# Swapping residues in a minibinder against an insect single-stranded DNA-binding protein

The target is a single-stranded DNA-binding protein from Pterygota.

Target sequence: MEKTLNEVTLLGRVGGEPQKRGTEEHPVVIFSLATHTNYKYDTGEFVQRTDWHRICVFKPTLRDTVYTYLKKGQRVYVSGRLTYGEIKDEAGNPRTTTAIVADDVIFFQSDSS

Starting binder: SDEDFESMTDDELIEVIEMDITVFQLAKNEQGQGYSKKDVKEVARNAYDRLIAIKPYLDKSELTIVKGMLGIAKKVINQ

A model of the two together, with the target as the first chain:
């Protein structure tokens, strides 16, 4: 069997309240995560790019913890794997979708008690 | 939240659409997530219903994608 590797790690901030989807028996919690890349010129000028990542959490305990406690704006570490899908518009033109299925989510900033 | 579409910005509406599409694609492709055929139908119904509810608030390009997705979801619901 040929081995492959599909691993992603991200550190960023949550874009909005986590949302619940899926089925009653197989729920999933989804949130968006912002990361920034800064480019610095020799003159000291910066250009910032923000990327948005869709994070899906299926693991039961982690999913429930994220849904209950994760808030917009919190700083989180995510590890997981990339997944890809394809959707088609009405004309049949393909559009690639992507998401990250999380293996772990670690909260750094929480005001909850 | 998801059900207050009238107050949402375009970016928020797009995010709701993308979340539903993402879950439907994951369930349909069974990418290690354990969804049965019954689960895929339920996900398709939930996505269909939410996309129908969001549809009046979308611009032309977003409508094109949603209409395609609605057709695919309806086929899955009816199989």
């Amino acid at each position: 069997m040929e081995k492959t590797l599909n691993e992603v790690t991200l550190l960023g901030r949550v874009g909005g309240e986590p949302q619940k989807r899926g089925t009653e028996e197989h729920p999933v919690v989804i949130f968006s995560l912002a990361t920034h890349t800064n480019y610095k010129y020799d003159t000291g000028e910066f250009v910032q790019r923000t990327d948005w990542h869709r994070i899906c959490v299926f693991k039961p305990t982690l999913r429930d913890t994220v849904y209950t406690y994760l808030k917009k704006g919190q700083r989180v570490y995510v590890s997981g794997r990339l997944t890809y899908g394809e959707i088609k518009d009405e004309a049949g033109n393909p559009r690639t979708t992507t998401a990250i299925v999380a293996d772990d989510v670690i909260f750094f900033q929480s005001d909850s008690s | 939240s998801d059900e207050d579409f009238e107050s949402m910005t375009d970016d928020e509406l797009i995010e709701v659409i993308e979340m539903d599409i993402t879950v439907f694609q994951l369930a349909k492709n069974e990418q290690g997530q354990g969804y049965s055929k019954k689960d895929v139908k339920e996900v398709a119904r939930n996505a269909y219903d939410r996309l129908i509810a969001i549809k009046p608030y979308l611009d032309k390009s977003e409508l094109t994608i949603v209409k395609g997705m609605l057709g695919i979801a309806k086929k899955v619901i009816n199989q």

Nothing was measured in a lab: the structures and the effect of every swap are computational predictions.

## Trial 1

The swap was M to N at position 19, in the binder's first helix, where methionine lay against target Q19, I30 and F31. It appeared beneficial to predicted binding and became the current lead.

Asparagine kept the I30 contact and hydrogen-bonded to target Q19 and R54. A small amide probably suited these polar neighbours better, even though binder T22 lost its own hydrogen bond to R54.

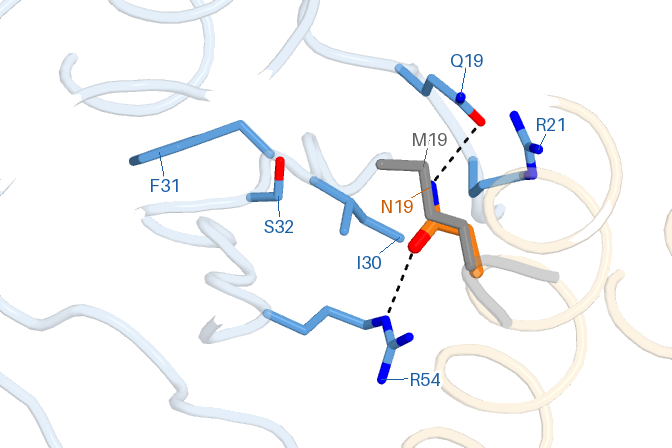
M to N at position 19 near target Q19, I30 and R54, with the old side chain gray, the new one orange and target residues blue. The close-ups each come from a single predicted structure, whose polar contacts are dashed; the discussion ignores those that don't recur across predictions.

## Trial 2

This trial combined E to Y at position 3, Q to S at 25 and L to M at 26. Loop residue E3 had no lasting contact. In the first helix, Q25 hydrogen-bonded to the target's E86 backbone, and L26 rested on target C56, F58, T83 and V101.

All told, the variant was predicted to bind more strongly, and all three swaps were kept. Y3 hydrogen-bonded to target Q19 and R21, S25 hydrogen-bonded to T97, and M26 stayed on F58. Tyrosine's reach may have added an anchor, though no swap was tested alone.

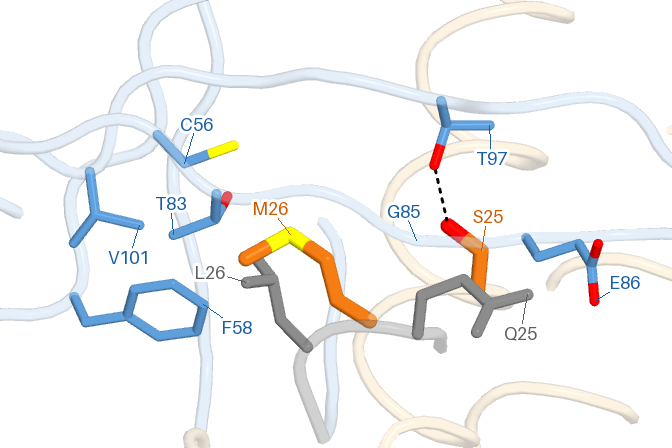
L to M at 26 and Q to S at 25, near target F58, E86 and T97.

## Trial 3

Next came F to A at position 24, Y to T at 35 and I to L at 72. Binder F24 and I72 both touched target I87. Y35, in a loop, lay against target H26 and F58 and hydrogen-bonded to the H26 backbone.

Honestly, this mutant looked like a big step backward in the prediction. No reliable bound arrangement emerged, possibly because removing two aromatic rings left too little nonpolar surface.

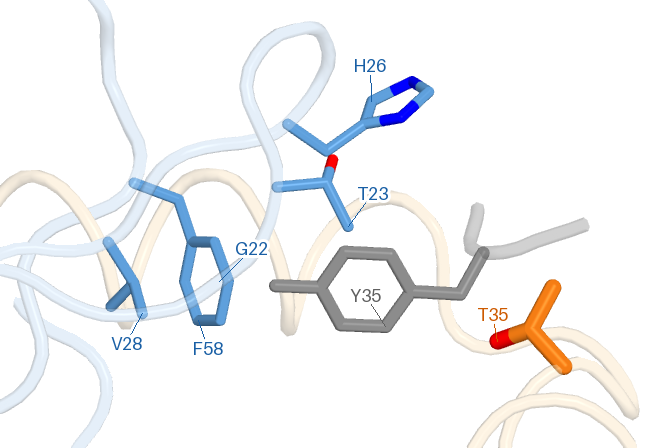
Y to T at 35, overlaid on the lead's pose near target H26 and F58.

## Trial 4

The swaps were E to Q at position 15, R to Y at 50 and I to V at 65. E15 grazed target Q19 and S32. R50, in the second helix, lay against target R21 despite their shared charge, and I65, in the third, touched target R95.

The set appeared highly detrimental to predicted binding, leaving no credible complex. Removing an apparent charge clash was not enough to help in this combination.

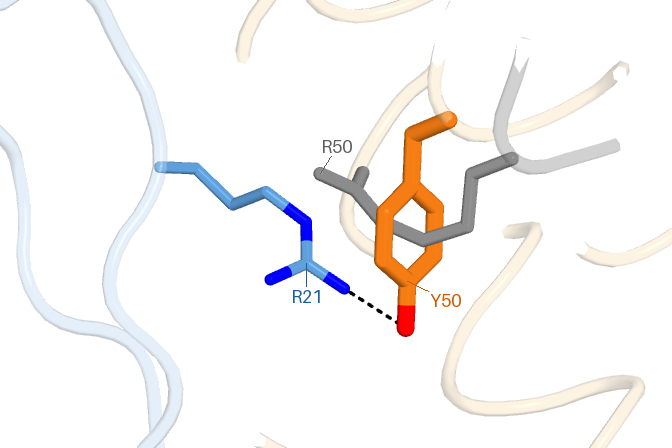
R to Y at 50 beside target R21.

## Trial 5

This variant carried E to R at position 18, M to L at 26, R to V at 50 and I to T at 65. E18 had a salt bridge with target R54, while the others touched target F58, R21 and R95, respectively.

All told, it was predicted to bind far more weakly, and its placement was uncertain. Putting an arginine opposite R54 could have turned attraction into repulsion, though the other swaps may have contributed.

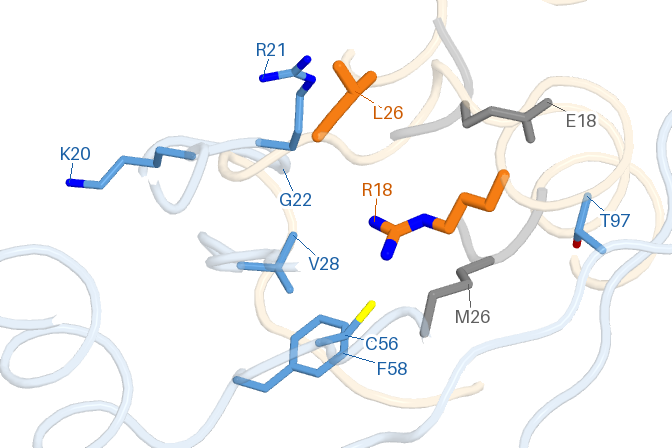
M to L at 26 and E to R at 18, overlaid on the lead's pose with target R21, C56 and F58.

## Trial 6

Here the swaps were E to R at position 42, K to V at 67 and M to N at 69. E42 touched target T23 and hydrogen-bonded to the E24 backbone, K67 brushed target E90, and M69 sat on target I87.

The mutant looked like a step backward in modelled binding. R42 kept T23 but lost the hydrogen bond, V67 had no stable partner, and N69 shifted to target K88, bonding to its backbone. That bond may not have repaid the lost hydrophobic cover on I87.

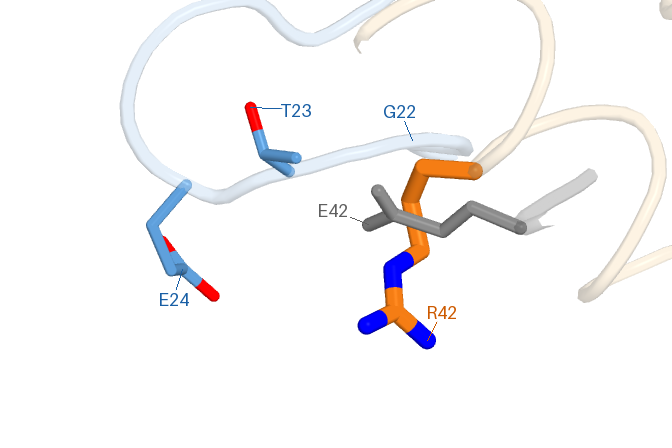
E to R at 42 near target T23 and E24.

## Trial 7

This trial tried Y to W at position 3, D to W at 20, R to K at 50 and I to D at 65. Y3 hydrogen-bonded to target Q19 and R21, D20 formed a salt bridge with R21, and R50 and I65 touched target R21 and R95.

Together they appeared severely detrimental to predicted binding, with no convincing placement. Three swaps disturbed partners of R21, and losing the tyrosine hydroxyl and aspartate charge there plausibly hurt.

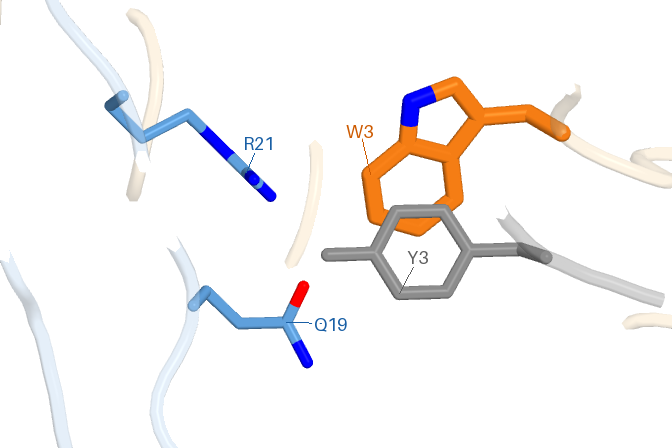
Y to W at 3 near target Q19 and R21.

## Trial 8

The only swap was G to A at position 34, a binder loop residue that just brushed target H26. All told, the variant was expected to bind far more weakly.

It could not be placed reliably, and so slight a contact does not explain why. The loop's shape may have been sensitive to this particular side chain.

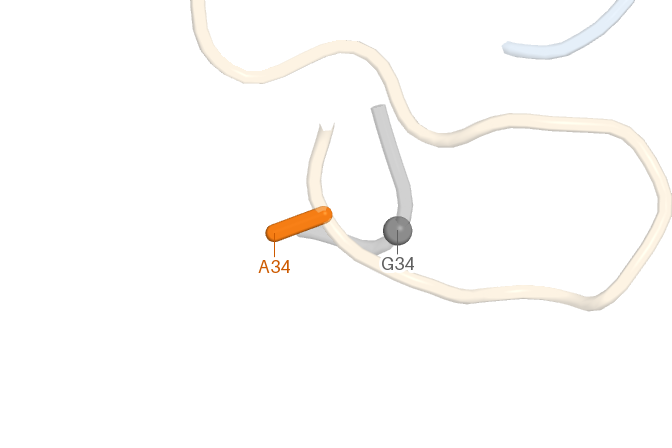
G to A at 34, overlaid on the lead's pose, with no target residue close enough to draw.

## Trial 9

The swaps were E to Y at position 15, V to N at 16, E to F at 18 and G to N at 68. E15 skimmed target Q19 and S32, V16 had a backbone hydrogen bond to target R21, E18 paired with target R54, and G68 grazed target K88 through E90.

Honestly, the prediction looked like a major step backward, with no dependable complex. Trading two acids for bulky rings may have suited this arginine-rich surface poorly.

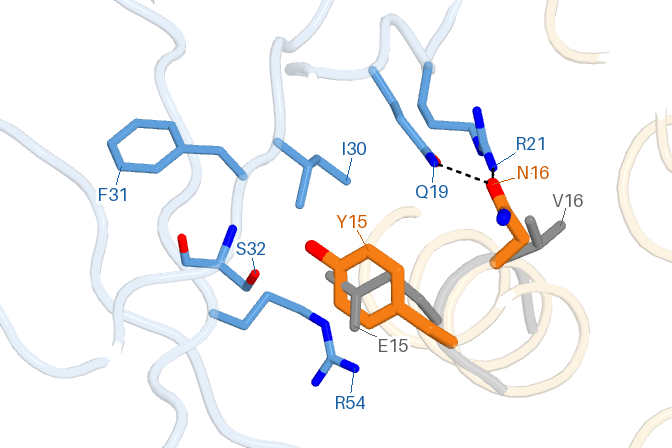
E to Y at 15 and V to N at 16, near target Q19, R21, S32 and R54.

## Trial 10

This set was G to N at position 34, E to Q at 42, I to Y at 65 and G to L at 68. G34 and E42 met the target's T23–H26 loop, I65 touched target R95, and G68 lay near target E90.

It appeared strongly detrimental to computed binding, and the binding mode was unresolved. Larger side chains at 65 and 68 might have crowded the third helix against the target.

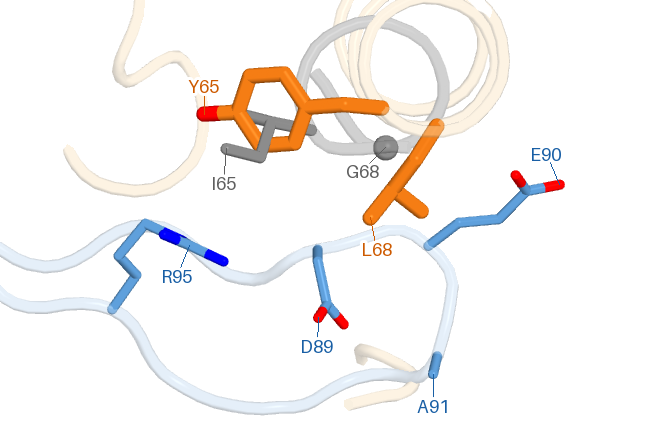
I to Y at 65 and G to L at 68, overlaid on the lead's pose near target E90 and R95.

## Trial 11

The single swap was D to S at position 39, in the second helix, where aspartate hydrogen-bonded to target T23 and H26. The variant was predicted to bind much more weakly.

No trustworthy complex formed. Serine is shorter and uncharged, so it probably could not bridge those loop residues as a carboxylate did.

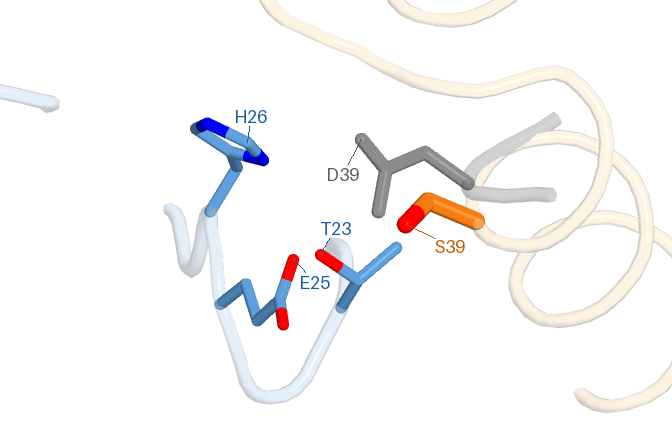
D to S at 39, overlaid on the lead's pose near target T23, E25 and H26.

## Trial 12

Next were V to Q at position 16, N to I at 29 and K to H at 67. V16 bonded through its backbone to target R21, while N29 and K67 only glanced off target Y84 and E90.

The mutant looked like a large step backward computationally, with no settled position on the target. The old contacts offer no clear explanation.

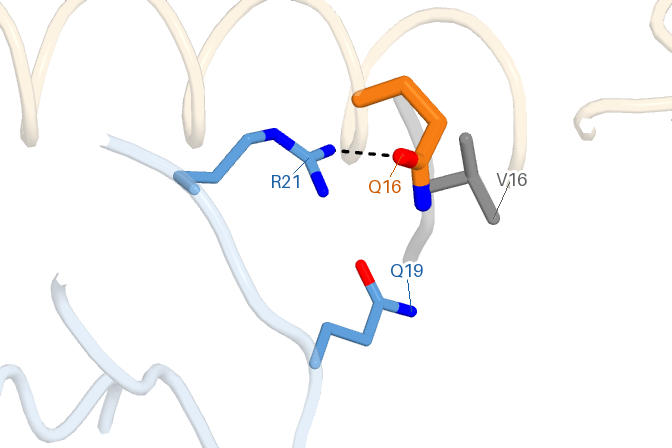
V to Q at 16 near target Q19 and R21.

## Trial 13

This trial paired D to Y at position 20 with D to G at 39. These aspartates engaged target R21 and the T23/H26 pair, respectively.

The pair appeared very detrimental to predicted binding and gave no reliable structure for the complex. Both polar anchors were removed, and trial 11 suggested that losing the one at 39 could have sufficed.

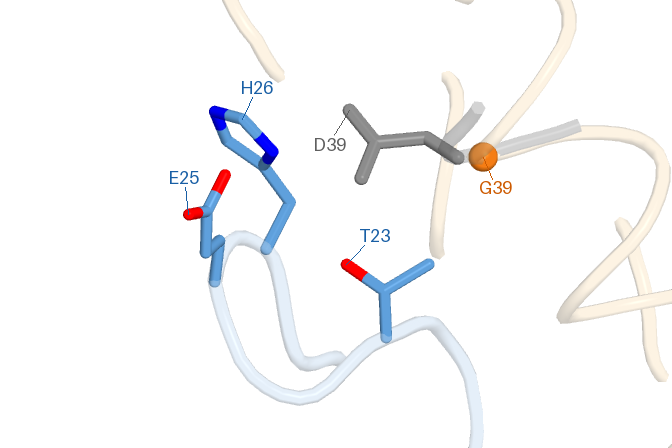
D to G at 39, overlaid on the lead's pose near target T23, E25 and H26.

## Trial 14

The swaps were Q to I at position 31, Q to A at 33, D to E at 39 and K to E at 75. Q31 and K75 had no persistent contacts, Q33 touched target F58, and D39 bonded to target T23 and H26.

All told, the variant was predicted to bind more strongly and became the current lead. I31 reached target T83, A33 nestled against H26 and F58, and E75 stayed unengaged. E39 preserved both hydrogen bonds, despite sitting near the target's acidic E25. Extra nonpolar contact with the carboxylate retained may explain the shared gain.

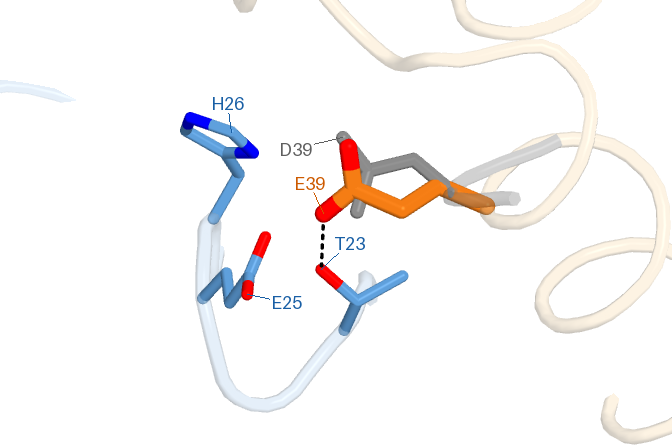
D to E at 39 near target T23, E25 and H26.

## Trial 15

This variant had D to S at position 20 and I to A at 31. D20 was salt-bridged to target R21, and I31 leaned on target T83.

Honestly, it looked like a big step backward in the model, with no believable bound arrangement. Either the lost charge or the trimmed hydrophobic side chain could have been responsible.

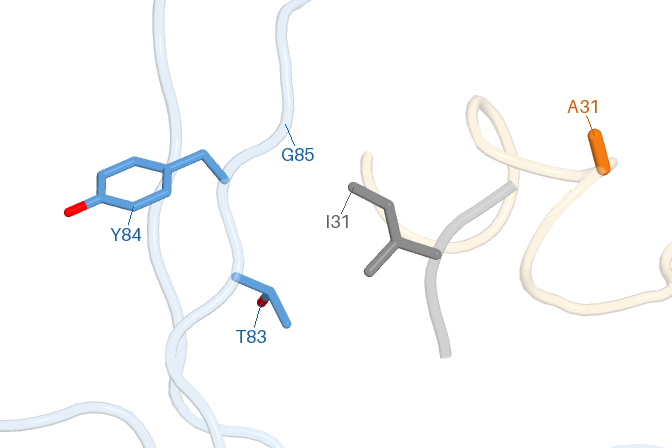
I to A at 31, overlaid on the lead's pose near target T83, Y84 and G85.

## Trial 16

The swaps were E to I at position 39, E to R at 42 and I to H at 72. E39 bonded to target T23 and H26, E42 touched T23, and I72 lay against target I87 and K88.

They appeared highly detrimental to predicted binding. R42 gained a salt bridge with target E25 and H72 bonded to the target's K88 backbone, but I39 merely rested on H26. The missing hydrogen bonds at 39 probably outweighed those additions.

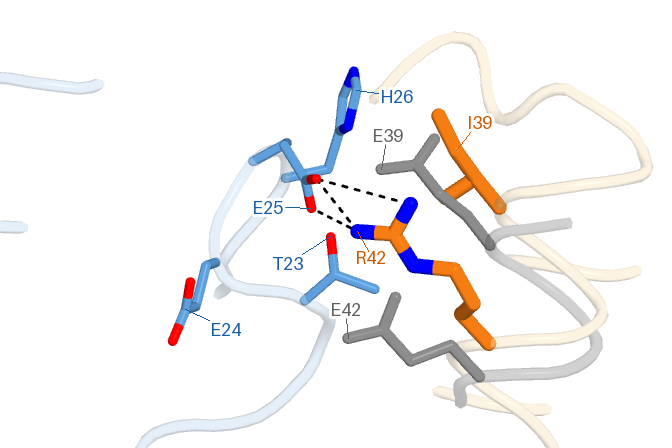
E to I at 39 and E to R at 42, near target T23, E25 and H26.

## Trial 17

This trial combined G to D at position 34 with I to H at 52. G34 brushed target H26, and I52, in the second helix, had no regular target contact.

All told, the variant was predicted to bind more strongly, and both swaps were kept. Neither added a contact, though binder I21 now settled against target I87, so the cause was unclear. Glycine was evidently not essential at 34 in this background.

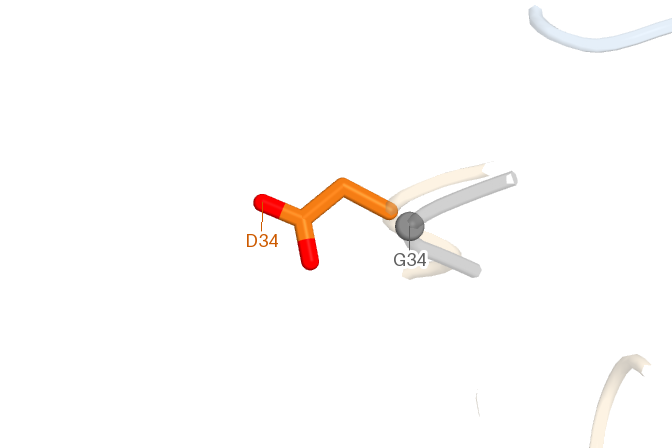
G to D at 34, with no target residue close enough to draw.

## What this target wants from a binder

The best design came from trial 17 and also carried the swaps from trials 1, 2 and 14. Its predicted binding was far better than the start's, with a confidently modelled interface.

Final binder: SDYDFESMTDDELIEVIENDITVFSMAKNEIGADYSKKEVKEVARNAYDRLHAIKPYLDKSELTIVKGMLGIAKEVINQ

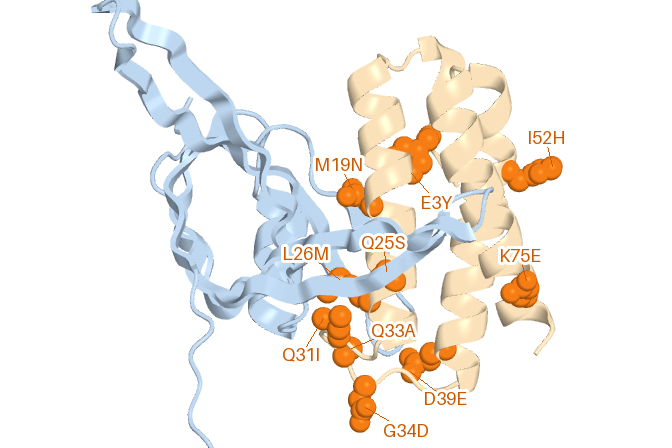
The whole final complex, with the target pale blue, the binder pale orange and side chains that differ from the start as orange spheres.

The predictions favored polar partners around target Q19, R21 and R54: a small amide at binder position 19, an acid at 20 and tyrosine at 3. At target T23 and H26, they favored a carboxylate at binder position 39, either aspartate or glutamate.

Nonpolar contacts carried much of the rest. Binder V23 met target V28 and I30; M26, A33 and Y35 surrounded target F58; I31 met target T83; and I21 and M69 covered target I87. Binder S25 added hydrogen bonds to target E86 and T97.

The predictions disfavored serine at 39 and alanine at 34, each tested alone. Every variant that replaced binder E18, D20, R50 or I65 also fared much worse, but always alongside other swaps, so leaving those residues alone is a precaution rather than a demonstrated requirement.